User: The target is a lipocalin-like domain-containing protein from Marivirga.

Target sequence: MKKLSFLLLIVIVFISCTDRGRLERRENRIEGRWYFDRAFYKGDYALFRKNLIDDYRGDEITFYDDGFAEYYDASLNAYFEGDWFLTLHKTQYHDGNERIYTLDMEFLDHIHRENFSFYSNATRIGFNNLNIEVYDDYGFYTFKLNKVD

Starting binder: GRDRRARRRRLLAAVRRARRAALAALASSSSSSAARRLRFIDPEDDTDIDARFDGDGDIYRNLKFPDGVVVDDEFRVTPAQLRRLRRRARRQ

Co-folded model of the target and the binder:
């Protein structure tokens, strides 16, 4: 019996270390409702980052387990529907390897009749903390989100 | 640093284009088994994109960049997402 329990533990540990296991665990952590705790923009040539939290305070993102997402814009008191995708990238450079998670979200702004999106590098995916970076041509945003209780 | 961020920006732009192409192909597919693998060259940067679709909604991609960088990635499209993607594609 102890040898069978040990074999089951080894299988569970092996499955948890697979790329699919890593991805699924992160998807499970992301599912839920999140609010913006911090927001910054750093221009590539700027000395200092700009604090943007006033633009995002009160906004929320909800990630559903069917890939649906919802953005609450507090300033408009409006909900925008969308989709989210978490992707694990295994990148082989000439000088080494790296694993990167991207969290991509697209929302329909039916008020302005346009889409908006976050195409992000998820730099931290915790149970209660989600850190993402969104790049544009001239700099990048950093968003730190916390899970709503 | 700055070198890491520039490399990250280029990588994220390329993998985003590749994901959109895979989703577009999946959305426009007639759901035949013949659409289980797609390979093409991204005209923006000549990246060689080889995508495999398993029947459970998982998408596996190999991206080979002209400078020798290789990306292997994986993501899932849920049945609900696929239905929404196909609905949007029919309206266009």
């Amino acid at each position: 019996m102890k040898k069978l329990s040990f074999l089951l533990l080894i299988v569970i540990v092996f499955i948890s270390c697979t790329d699919r296991g890593r991805l699924e665990r992160r998807e499970n952590r992301i599912e839920g409702r999140w609010y913006f705790d911090r927001a910054f923009y750093k221009g590539d040539y700027a000395l200092f980052r700009k604090n943007l939290i006033d633009d995002y305070r009160g906004d929320e993102i909800t990630f559903y387990d069917d890939g649906f997402a919802e953005y609450y814009d507090a300033s408009l008191n409006a909900y925008f529907e969308g989709d989210w995708f978490l992707t694990l990238h295994k990148t082989q450079y000439h000088d080494g390897n790296e694993r990167i998670y991207t969290l991509d979200m697209e929302f329909l702004d039916h008020i302005h009749r346009e889409n908006f999106s976050f195409y992000s590098n998820a730099t931290r995916i915790g149970f209660n903390n989600l850190n993402i970076e969104v790049y544009d041509d001239y700099g990048f945003y950093t968003f730190k989100l916390n899970k709503v209780d | 640093g700055r070198d890491r961020r520039a490399r990250r920006r280029r990588l994220l732009a390329a993998v985003r284009r590749a994901r959109r192409a895979a989703l577009a192909a999946l959305a426009s597919s007639s759901s035949s088994s013949a659409a289980r693998r797609l390979r093409f060259i991204d005209p923006e940067d000549d990246t060689d994109i080889d995508a495999r679709f398993d029947g459970d909604g998982d998408i596996y991609r190999n991206l080979k960049f002209p400078d020798g960088v290789v990306v292997d990635d994986e993501f899932r499209v849920t049945p609900a997402q696929l239905r929404r993607l196909r609905r949007r594609a029919r309206r266009q």

Expert: All structures and outcomes discussed here are computed predictions, plausible but not confirmed by measurement.

User: With the starting binder as the template, what happens on mutating arginine 20 to tyrosine and aspartate 73 to phenylalanine?

Expert: The modelled interface deteriorates sharply. In the template, Asp73 hydrogen-bonds to target His89 and rests against Thr87, while binder Arg20 only grazes target Tyr119. The mutant cannot be placed reliably. Phenylalanine cannot make that hydrogen bond, but either mutation could be responsible.

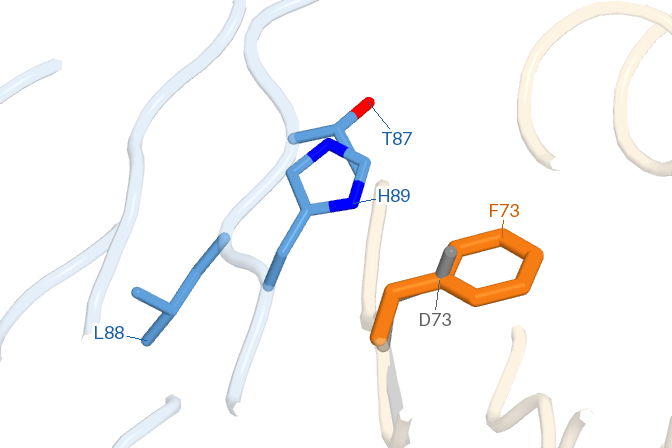
Aspartate 73 to phenylalanine, with the old side chain gray, the new one orange, and target Thr87, Leu88 and His89 blue. Dashes in these pictures mark polar contacts in a single prediction; only those that persist from model to model count as bonds in the text.

User: What about arginine 7 to histidine with aspartate 72 to serine?

Expert: Predicted affinity is much lower. His7 still touches target Tyr93 but lacks arginine's salt bridge to Asp95, and binder Arg8 and Leu12 lose contact with target Asn121. Ser72 keeps the backbone pairing with target Lys90, which suggests trouble along the first helix, though neither mutation is isolated.

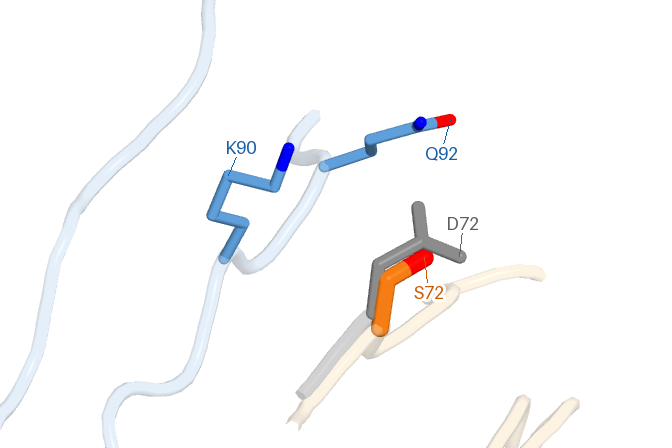
Aspartate 72 to serine, beside target Lys90 and Gln92.

User: And arginine 16 to leucine?

Expert: This mutant scores far below the template. Arg16, on the first helix, lies against target Tyr119. With leucine, no dependable binding arrangement emerges, so there are no new contacts to explain the loss.

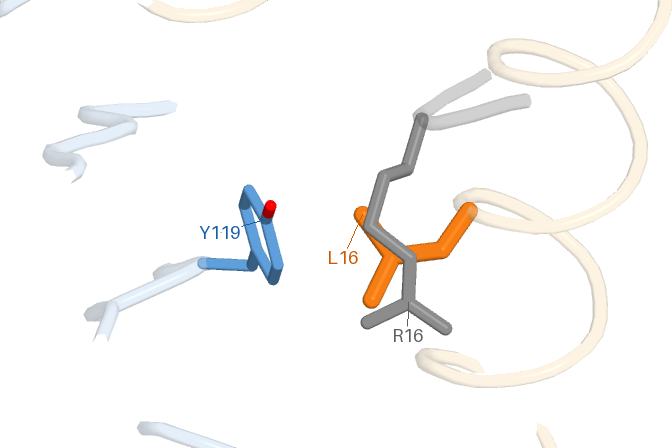
Arginine 16 to leucine, overlaid on the template's pose near target Tyr119.

User: How does leucine 12 to glutamine fare with phenylalanine 75 to tryptophan?

Expert: The pair is expected to reduce affinity greatly. Leu12 normally sits against target Asn121 and Tyr135, and binder Phe75 against target Thr87, but the mutant's placement is uncertain. Added polarity on the helix or added bulk on the fourth strand could spoil the fit.

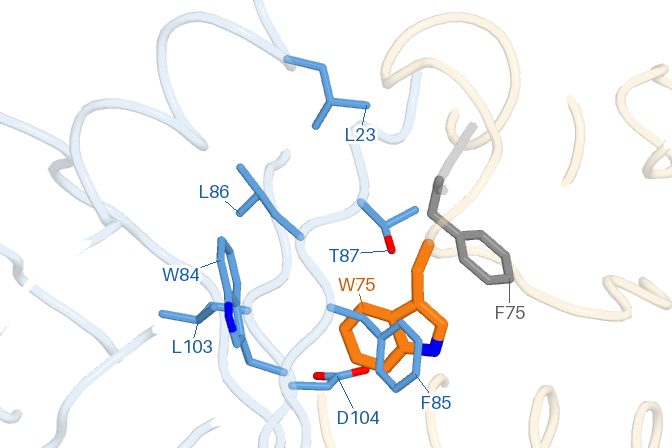
Phenylalanine 75 to tryptophan, overlaid on the template's pose near target Trp84, Phe85, Leu86 and Thr87.

User: What does valine 69 to threonine do?

Expert: The modelled interface improves, and this mutant becomes the template. Both side chains contact target Tyr93 from the fourth strand. Threonine keeps valine's branched shape and adds a hydroxyl that may suit a partly exposed site, although the contacts show no clear cause.

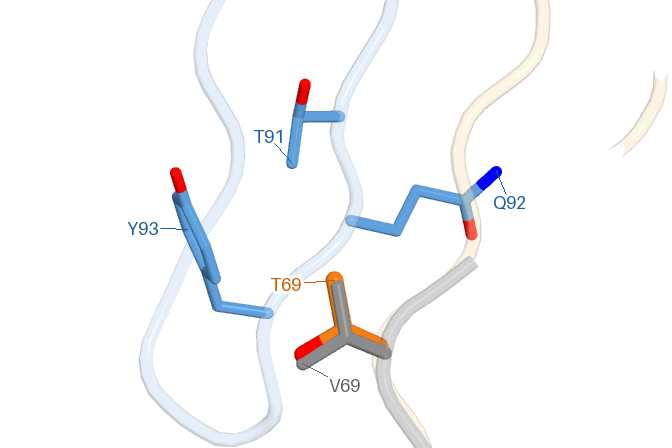
Valine 69 to threonine, with target Thr91, Gln92 and Tyr93.

User: What about arginine 8 to lysine?

Expert: Predicted affinity is essentially unchanged, so the template stays. Lysine retains the hydrogen bond to target Asn121 and the contact with Tyr135, while giving up the Glu98 salt bridge and the Ile100 contact. Those last two appear dispensable with lysine here.

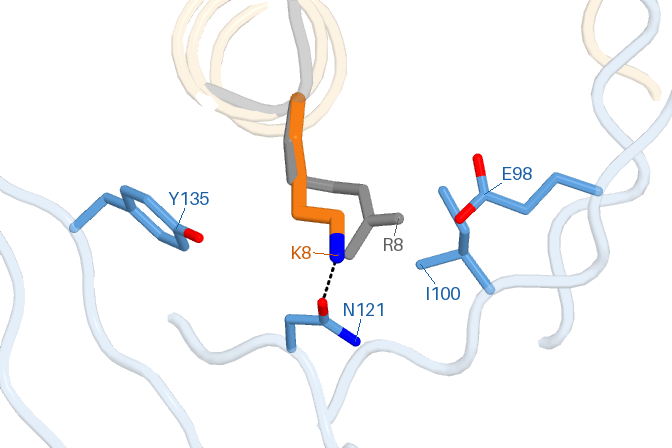
Arginine 8 to lysine, among target Glu98, Ile100, Asn121 and Tyr135.

User: And aspartate 73 to asparagine?

Expert: It scores below the template. Asparagine preserves the contact with target Thr87 and the hydrogen bond to His89, and binder Phe75 even gains contact with target Phe85. The contacts do not explain the decline, but the negative charge may matter.

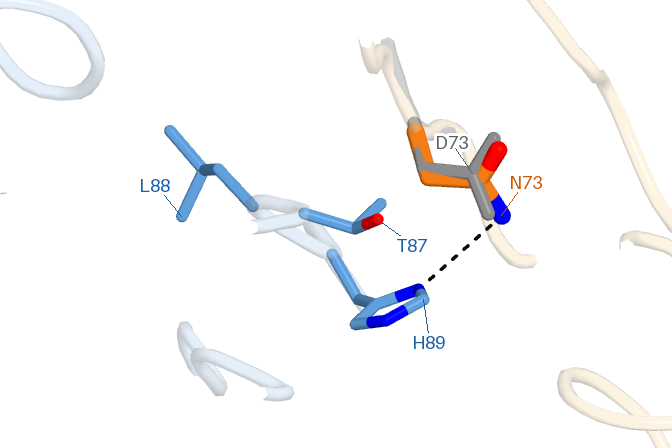
Aspartate 73 to asparagine, facing target Thr87, Leu88 and His89.

User: What if aspartate 73 to asparagine comes with arginine 88 to lysine?

Expert: The modelled interface deteriorates severely. Asn73 again keeps its contacts, but Lys88, on the second helix, scarcely reaches target Asp83, where arginine forms a salt bridge. Lysine's shorter reach plausibly adds to the cost of Asn73.

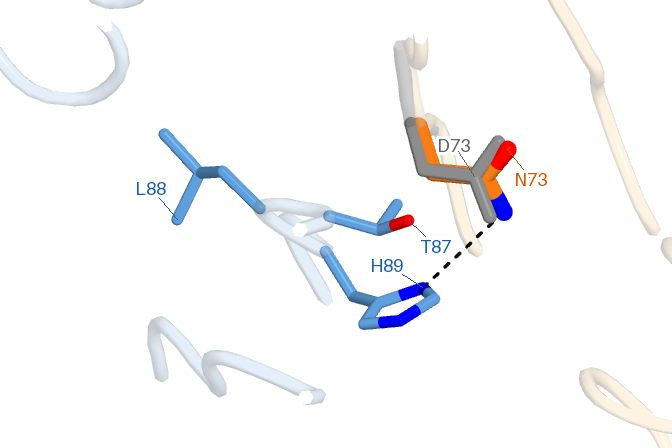
Aspartate 73 to asparagine in the double mutant, with target Thr87, Leu88 and His89.

User: How about arginine 16 to alanine with leucine 23 to threonine?

Expert: Predicted affinity is higher, and both mutations enter the template. Ala16 and Thr23 maintain the contacts with target Tyr119 and Phe85, respectively. Nearby, binder Arg19 gains a salt bridge to target Glu106, and binder Arg20 settles against Tyr119. Smaller side chains may let the helix seat better, though neither mutation can be credited alone.

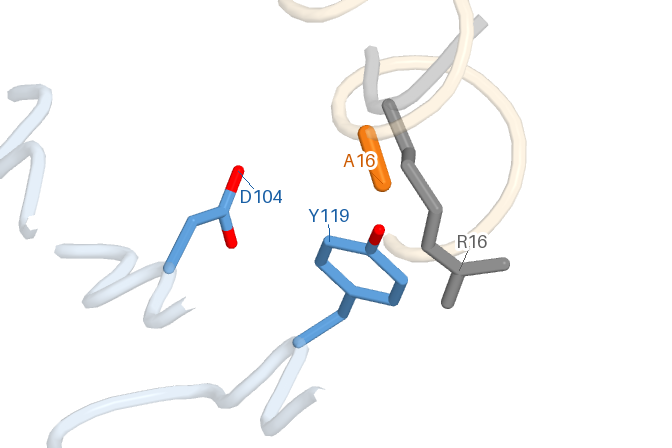
Arginine 16 to alanine, near target Asp104 and Tyr119.

User: What does arginine 19 to leucine do?

Expert: It is expected to reduce affinity substantially. Leucine still touches target Phe85 and Asp104, but cannot replace arginine's salt bridges to Asp104 and Glu106. Binder Glu74 also loses its backbone bond to target Leu88. This acidic patch seems to need a positive partner.

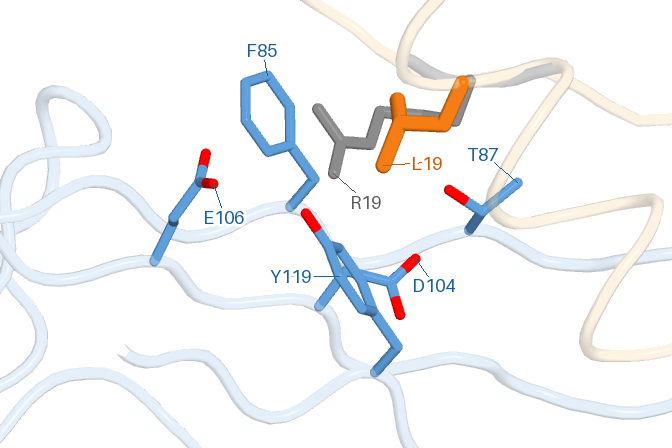
Arginine 19 to leucine, with target Phe85, Asp104 and Glu106.

User: And arginine 5 to leucine with arginine 19 to alanine?

Expert: The mutant scores far below the template. Leu5 stays against target Tyr135 and Phe140 but forfeits the salt bridge to Asp44. Ala19 makes no lasting contact, and binder Ala16 and Thr23 lose theirs. Removing charge pairs at two points probably loosens the helix, with each mutation's share unknown.

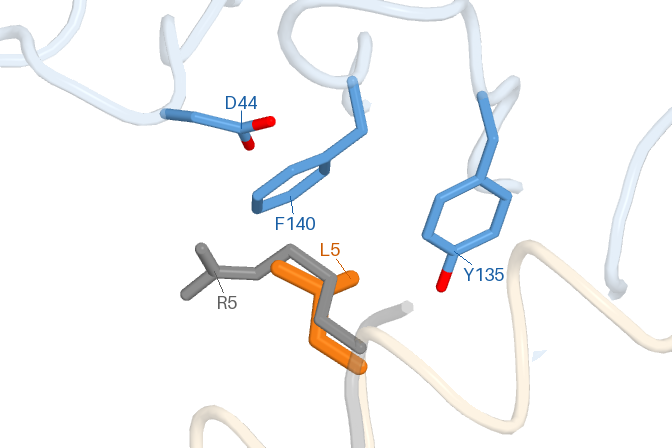
Arginine 5 to leucine, beside target Asp44, Tyr135 and Phe140.

User: What about arginine 36 to leucine with aspartate 58 to asparagine?

Expert: Together they are expected to enhance affinity, and the template takes both. Position 36, on the first strand, has no persistent target contact either way. On the third strand, Asn58 replaces a salt bridge to target Arg20 with a hydrogen bond. Elsewhere, binder Arg84 gains a salt bridge to target Asp66 and a hydrogen bond to its backbone, which may outweigh binder Glu74 approaching the like-charged target Asp19. Which mutation helps is unresolved.

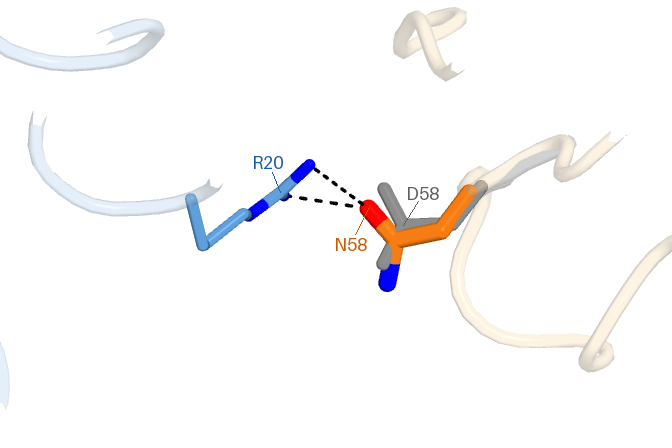
Aspartate 58 to asparagine, next to target Arg20.

User: How does arginine 8 to leucine fare with valine 71 to threonine?

Expert: Predicted affinity is far lower. Leu8 keeps contact with target Tyr135 but loses the Glu98 salt bridge and the Asn121 hydrogen bond. On the fourth strand, Thr71 hydrogen-bonds to target Thr91 where valine packs against it. Either change could be costly.

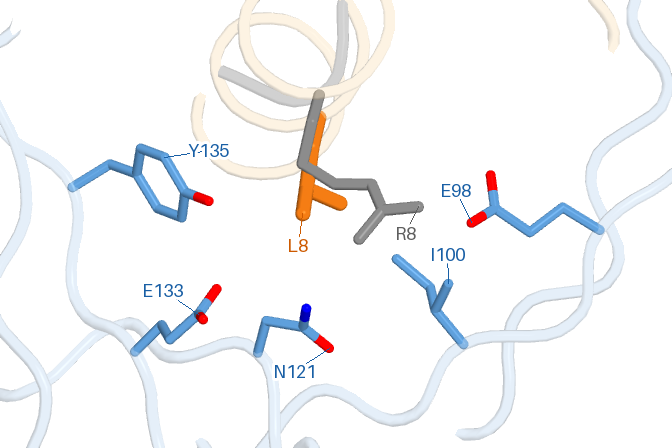
Arginine 8 to leucine, among target Glu98, Asn121 and Tyr135.

User: And valine 71 to threonine alone?

Expert: The modelled interface deteriorates sharply, so this mutation is damaging by itself. Threonine still touches target His89 and again trades packing against Thr91 for a hydrogen bond. That bond probably fails to repay the cost of stripping water from the hydroxyl.

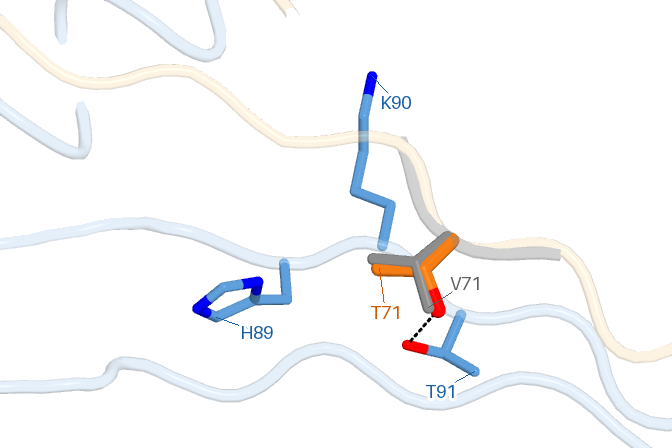
Valine 71 to threonine, facing target His89, Lys90 and Thr91.

User: What if threonine 23 to leucine accompanies valine 71 to threonine?

Expert: This scores below the template, though less drastically than Thr71 alone. Leu23 touches target Phe85 just as threonine does, and Thr71 again bonds to target Thr91. Binder Arg19 exchanges its salt bridge with target Glu106 for a hydrogen bond to Thr87. Leucine may soften the penalty, but the contacts do not show how.

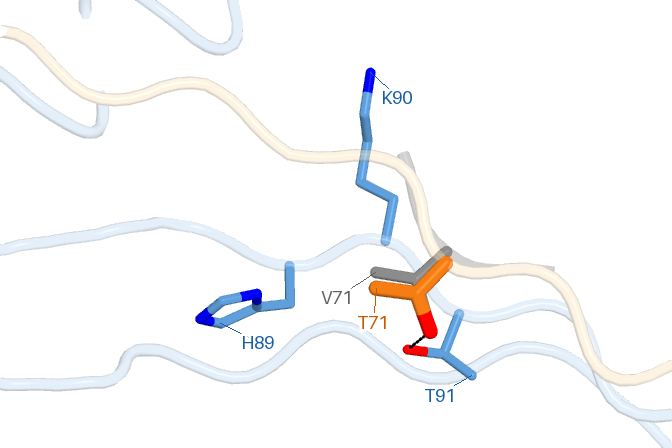
Valine 71 to threonine in the double mutant, with target His89, Lys90 and Thr91.

User: What does arginine 19 to methionine do?

Expert: Predicted affinity is lower. Methionine keeps the contact with target Phe85 but loses the salt bridges to Asp104 and Glu106. Its flexible chain may mimic arginine's stem, yet like leucine and alanine it supplies no charge.

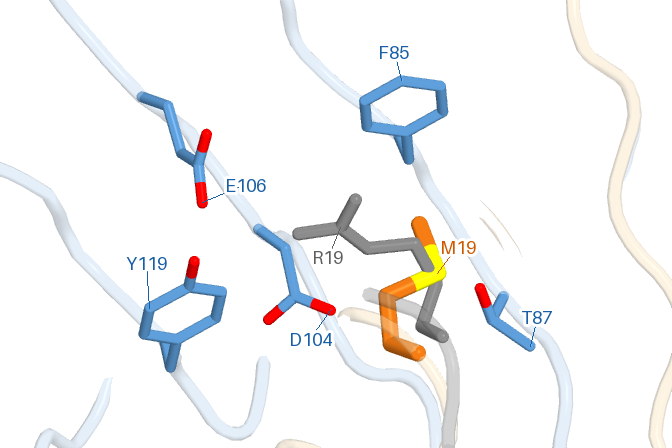
Arginine 19 to methionine, near target Phe85, Asp104 and Glu106.

User: And valine 70 to isoleucine?

Expert: It scores about level with the template, which keeps valine. Either residue pairs with target Gln92 through the backbone, so a slightly larger side chain probably matters little.

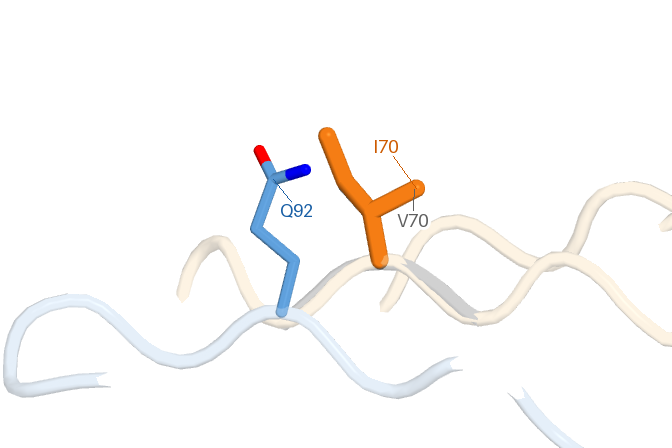
Valine 70 to isoleucine, beside target Gln92.

User: Which design is best overall, and what does this target want from a binder?

Expert: The current template is best, scoring far above the start with a confidently predicted interface. It carries arginine 16 to alanine, leucine 23 to threonine, arginine 36 to leucine, aspartate 58 to asparagine and valine 69 to threonine.

Final binder: GRDRRARRRRLLAAVARARRAATAALASSSSSSAALRLRFIDPEDDTDIDARFDGDGNIYRNLKFPDGTVVDDEFRVTPAQLRRLRRRARRQ

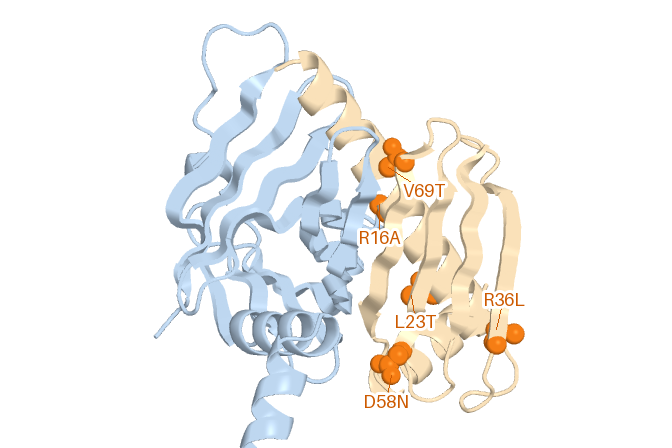
The whole final complex, with the target pale blue, the binder pale orange and side chains that differ from the start as orange spheres.

The predictions favor helices that present long, positive side chains to the target's acidic residues. The clearest case is binder Arg19, reaching target Asp104 and Glu106. Binder Arg5 and Arg9 pair with target Asp44, and binder Arg84 and Arg88 with target Asp83, while position 8 accepts arginine or lysine. Alanine 16 and threonine 23 are favored together, as are leucine 36 and asparagine 58.

They also favor a fourth strand whose backbone pairs with target Leu88, Lys90 and Gln92, and which carries threonine at 69, nonpolar valine at 71 and aspartate at 73. Polarity is site-specific: the same valine to threonine mutation helps at 69 and hurts at 71. The models argue against neutral residues at binder positions 19 or 73, leucine at 16, and trading the packing at 71 for a hydrogen bond.